Q: The target is a polymerase nucleotidyl transferase domain-containing protein from Micromonospora sp. TSRI0369.

Target sequence: MTISGMKRQRAALLVEQFLERLDQLQDEWPLRLVTEVCVFGSFARGAPEPADVDLDIEFDGTDWQFASERAQALSAGRDPHGDLRRPLVGRTRGCQLVYNMRARADFDLTLL

Starting nanobody, numbered sequentially: QVQLVQSGGGLVQAGGSLRLSCAASVRLSYGFRTGWYRQAPGKQRELVADIRGRRNTNYADSGKGRFTISRDNAKNTVYLQMNRLKPEDTAVYYCHARRVINPSDGAWGQGTQVTVSS

A: All structures and binding effects here are computed estimates, untested by experiment.

Q: The binder edits L28F and R54S would impair recognition of the target. True?

A: Not true; predicted recognition stays steady. Binder Arg54 in CDR2 gives up target Gln26 and Asp27, while serine makes a backbone hydrogen bond with target Asp23. Phe28 in CDR1 finds no lasting contact. The pose shifts and binder Arg55 takes over the Asp27 salt bridge, perhaps compensating.

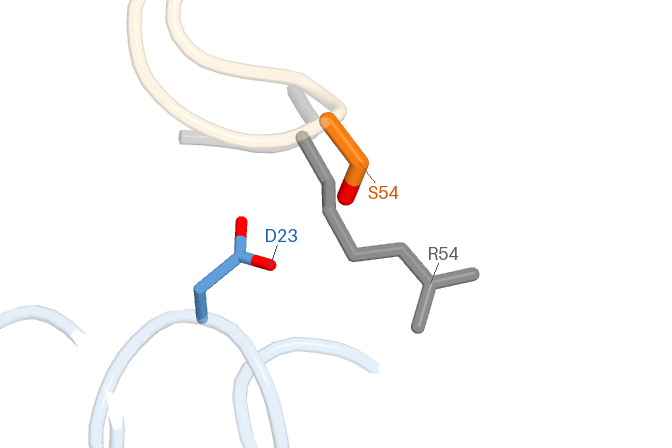
R54S near target Asp23, with the old binder overlaid on the new pose (old side chain gray, new orange, target blue). These views use one predicted model apiece and draw its polar contacts as dashes; the text goes by what most predictions agree on, which may be fewer bonds.

Q: With Y30R and N56R, would the binder hold on more firmly?

A: No, less firmly, and the prediction yields no reliable pose. Tyr30 in CDR1 lies against target Leu19, Leu22, Asp23 and Gln26, whereas Asn56 in CDR2 only grazes the target. Losing the ring may matter, but the edits cannot be separated.

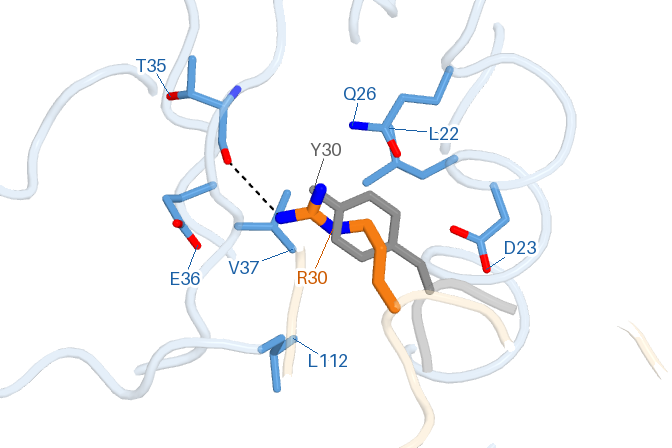
Y30R with target Leu22, Asp23 and Gln26.

Q: If L28Y and N56F were adopted, would they be worth keeping?

A: Not especially; modeled binding barely changes. Tyr28 makes no stable contact. Phe56 settles against target Leu22 and Thr35, but the pose shifts and binder Tyr30 leaves Leu22 and Gln26, so gains and losses may cancel.

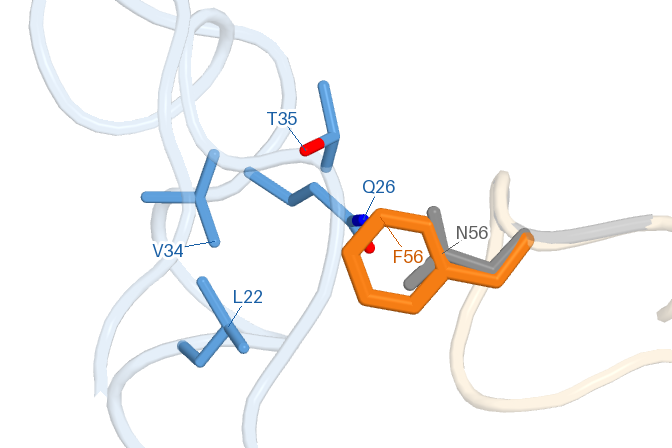
N56F near target Leu22 and Thr35, with the old binder overlaid on the new pose.

Q: Would you keep the Y30W, R54H mutant or drop it?

A: Keep it; predicted binding improves greatly, and it becomes the parent. Trp30 retains tyrosine's contacts, hydrogen-bonds to target Gln26 and reaches the target's Val34 to Val37 stretch. His54 trades Gln26 and Asp27 for target Thr35. The larger ring, spanning helix and strand, is a plausible cause, though neither edit is tested alone.

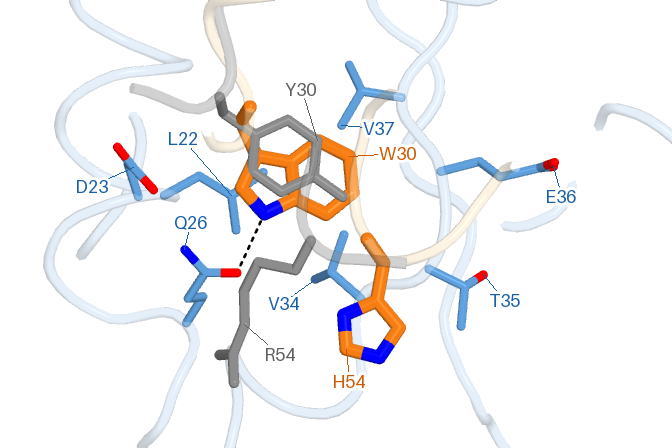
Y30W and R54H with target Leu22, Gln26 and Val34 to Val37.

Q: S29L with R52P would impair recognition. True?

A: True, the models show impaired recognition. Ser29 in CDR1 hydrogen-bonds to target Asp23 and Gln26; leucine lacks the hydroxyl and merely rests on Gln26. In CDR2, Pro52 hardly reaches target Leu111, which arginine lies against.

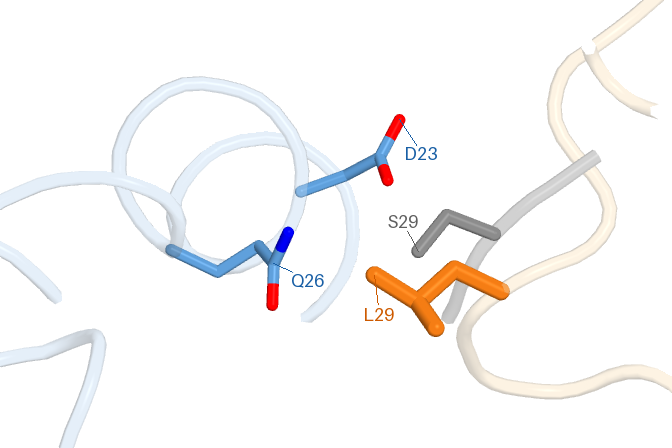
S29L beside target Asp23 and Gln26.

Q: Would R27G and V100A give a firmer hold?

A: No, a far weaker one is predicted, with no dependable pose. Glycine removes the salt bridges from CDR1's Arg27 to target Asp23 and Asp27. That seems the likelier cost, since Val100 in CDR3 only brushes target Leu19 and Leu112.

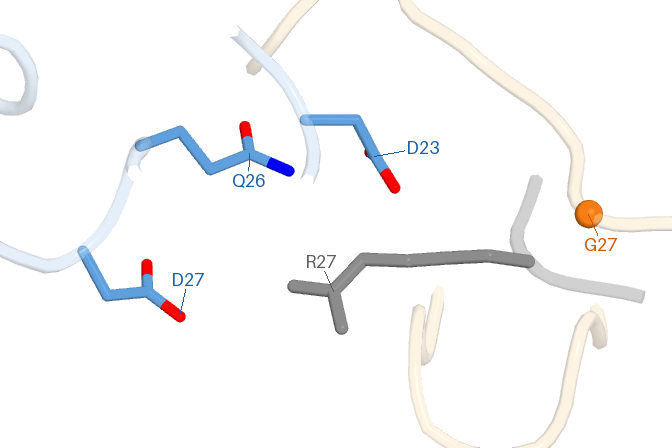
R27G with target Asp23, Gln26 and Asp27.

Q: Would W30H and I101H be worth adopting?

A: No, computed binding declines, and the pose changes. His30 contacts target Leu19, Glu20 and Asp23 but loses tryptophan's reach to the strand. In CDR3, Ile101 sits on target Ala12, Val15 and Glu16; histidine loses Val15 while adding Phe43 and hydrogen bonds with Arg8 and Glu16, apparently without making up the difference.

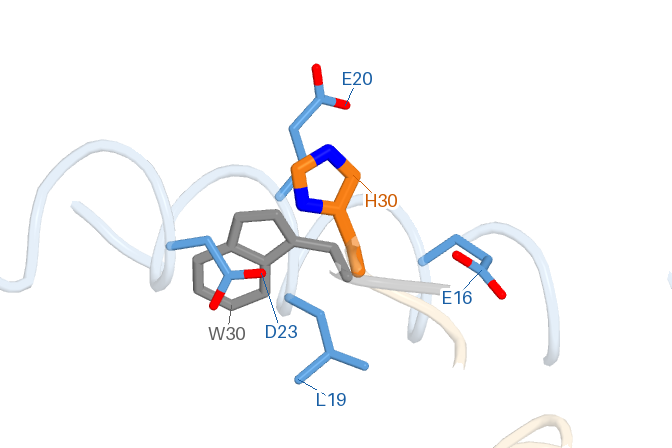
W30H near target Leu19, Glu20 and Asp23, with the old binder overlaid on the new pose.

Q: Keep or drop N56I with V100Y?

A: Drop it; predicted binding suffers badly, and no trustworthy pose emerges. Isoleucine cannot make the hydrogen bond that Asn56 now forms with target Glu36. Tyrosine might crowd Val100's spot near target Leu19 and Leu112, but that is conjecture.

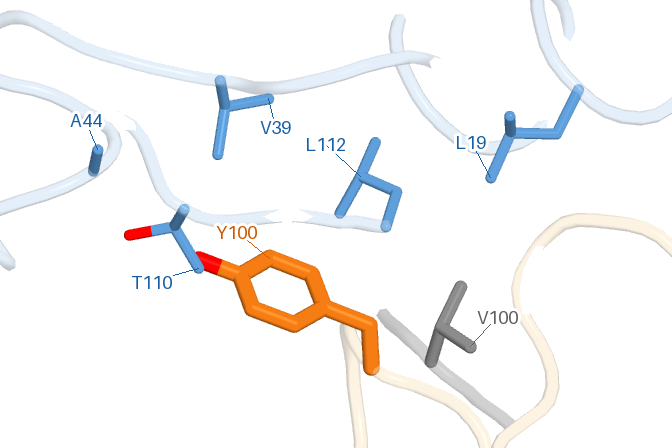
V100Y with target Leu19, Val39 and Leu112.

Q: W30L with I101V would impair recognition. True?

A: True, according to the prediction. Val101 keeps isoleucine's three partners. Leu30 holds target Leu19, Leu22 and Asp23 but loses Gln26 and Val34 to Val37, and binder Ser29 loses its hydrogen bonds. Leucine is probably too small to span this patch.

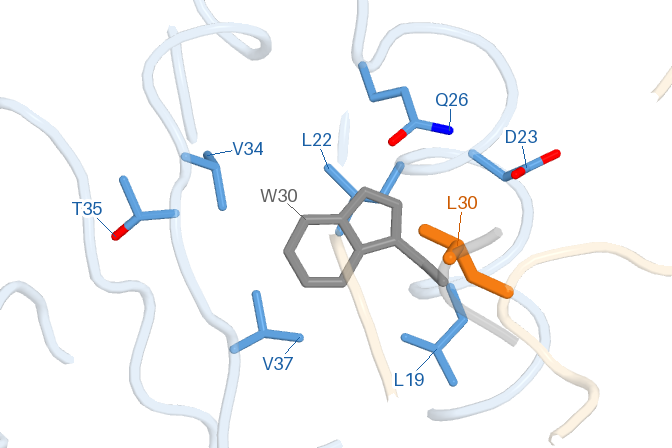
W30L with target Leu19, Leu22, Asp23 and Val37.

Q: Would the binder grip more firmly with R52V and I101T?

A: No, it is expected to hold about as firmly. Val52 still rests on target Leu111, suggesting this contact needs no charge. Thr101 exchanges target Ala12, Val15 and Glu16 for Phe43, while binder Arg99 gains a salt bridge to Glu16, possibly offsetting the loss.

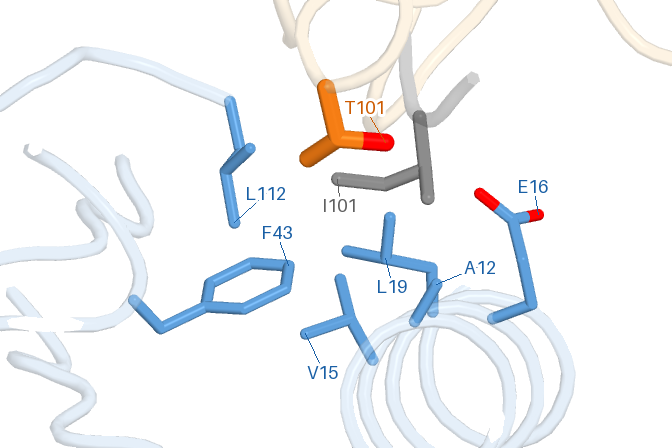
I101T with target Ala12, Val15, Glu16 and Phe43.

Q: If G31R and H54K were adopted, would they be worth keeping?

A: Yes, modeled binding improves, making this the parent. Gly31 in CDR1 scarcely meets target Leu19; arginine lies along Leu19 and Glu20 and forms salt bridges with Glu16 and Asp23. Lys54 keeps target Thr35 and adds a hydrogen bond to the backbone of target Arg32. Either could contribute.

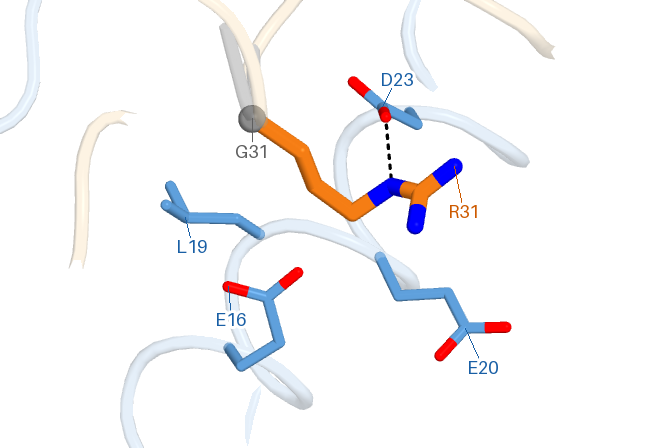
G31R with target Glu16, Leu19, Glu20 and Asp23.

Q: Would you keep or drop R31F with K54R?

A: Keep it; predicted binding improves, and it replaces the parent. Phe31 gives up the salt bridges but covers target Leu19, Glu20 and Asp23, so covering this helix may matter more than charge. Arg54, with more hydrogen-bond donors than lysine, engages the target backbone at Gln26, Leu31, Arg32 and Val34.

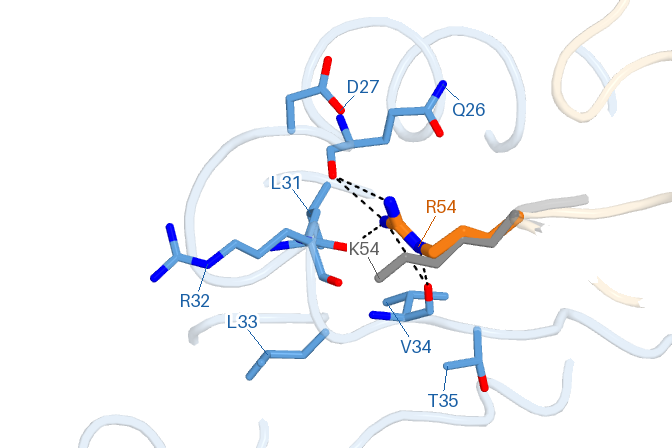
K54R with target Gln26, Leu31, Arg32 and Val34.

Q: F31K with N56R would impair recognition. True?

A: True, recognition is predicted to suffer. Lys31 keeps target Leu19 and forms a salt bridge with Glu20 but loses Asp23. Arg56 turns the hydrogen bond with target Glu36 into a salt bridge, yet approaches target Arg102, where like charges may repel.

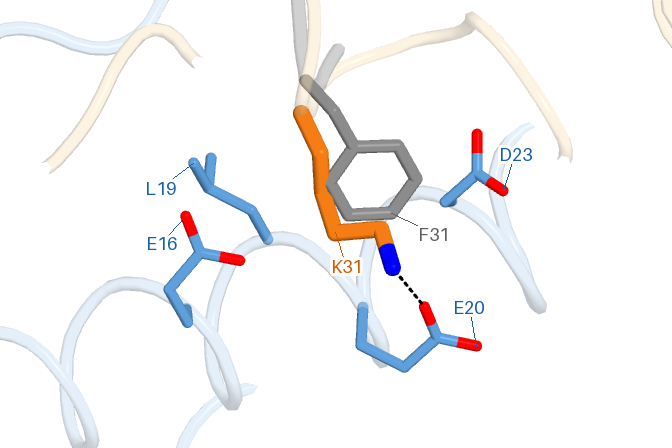
F31K with target Leu19, Glu20 and Asp23.

Q: Would S29N and W30R tighten the hold?

A: No, the modeled hold is much weaker, and the pose shifts. Asn29 loses serine's hydrogen bonds to target Asp23 and Gln26. Arg30 pairs with target Glu20 and Asp23 but abandons Leu22 and the strand. Salt bridges seem a poor substitute for that broad packing.

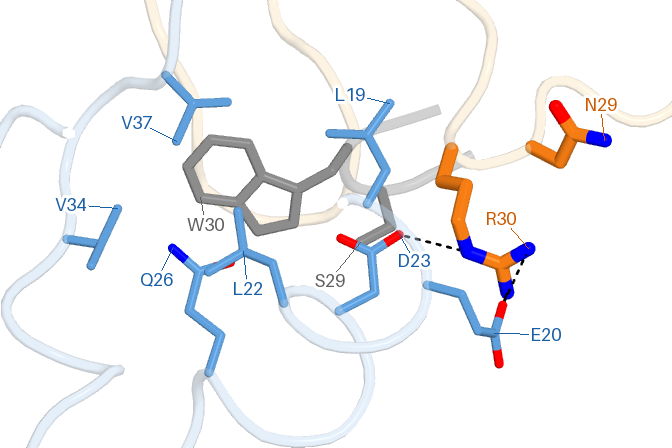
W30R and S29N with target Glu20, Leu22, Asp23 and Gln26.

Q: Would R52K and N56L be worth adopting?

A: No, computed binding declines sharply. Lys52 still touches target Leu111 but loses arginine's hydrogen bond to its backbone and the contact with Leu112. Leu56 meets target Glu36 without hydrogen-bonding. Since valine was tolerated at 52 in an earlier parent, position 56 may matter more.

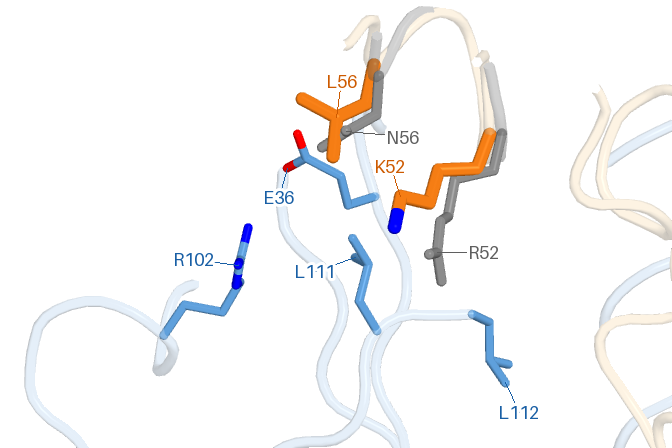
R52K and N56L with target Glu36, Leu111 and Leu112.

Q: Keep or drop W30F with F32Y?

A: Drop it; predicted binding suffers greatly. Binder residue 32 in CDR1 makes no lasting target contact either way. Phe30 touches target Leu19, Leu22 and Gln26 but loses the strand and the Gln26 hydrogen bond, suggesting that aromatic character alone is insufficient.

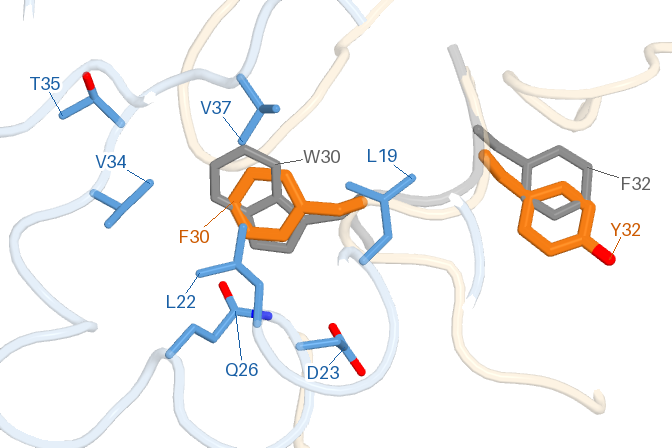
W30F and F32Y with target Leu19, Leu22, Gln26 and Val37.

Q: Which design comes out best?

A: The R31F, K54R mutant, predicted to bind far better than the start. With Arg54 restored, its net edits are Y30W and G31F.

Final sequence: QVQLVQSGGGLVQAGGSLRLSCAASVRLSWFFRTGWYRQAPGKQRELVADIRGRRNTNYADSGKGRFTISRDNAKNTVYLQMNRLKPEDTAVYYCHARRVINPSDGAWGQGTQVTVSS

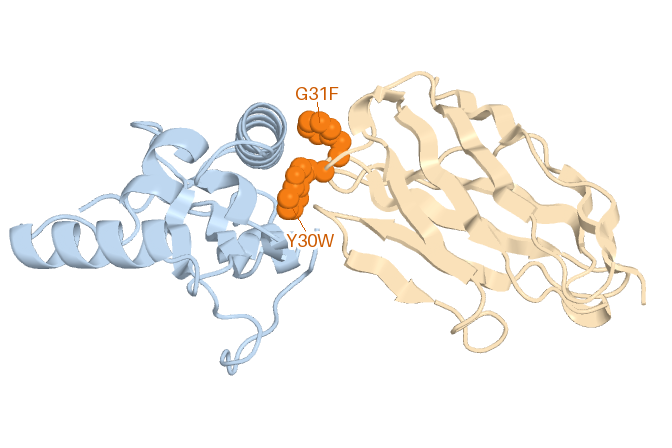
The final complex, target pale blue and binder pale orange, with side chains that differ from the start as orange spheres.

Q: What does this target want from a binder?

A: The predictions favor tryptophan at binder position 30, bridging the target's Leu22 helix and Val37 strand, and phenylalanine at 31 covering target Leu19, Glu20 and Asp23. Around them they favor polar partners: Arg27 for target Asp23, Ser29 for Asp23 and Gln26, Arg54 for the backbone around target Arg32, Asn56 for target Glu36 and Arg99 for target Glu16. Binder Arg52, Val100 and Ile101 add packing around target Leu111 and Leu112, with some latitude at 52 and 101.

Because the edits come in pairs, single effects are inferred. Still, the predictions argue against smaller or charged residues at 30, removing Arg27 or Ser29, and placing arginine or an aliphatic side chain at 56.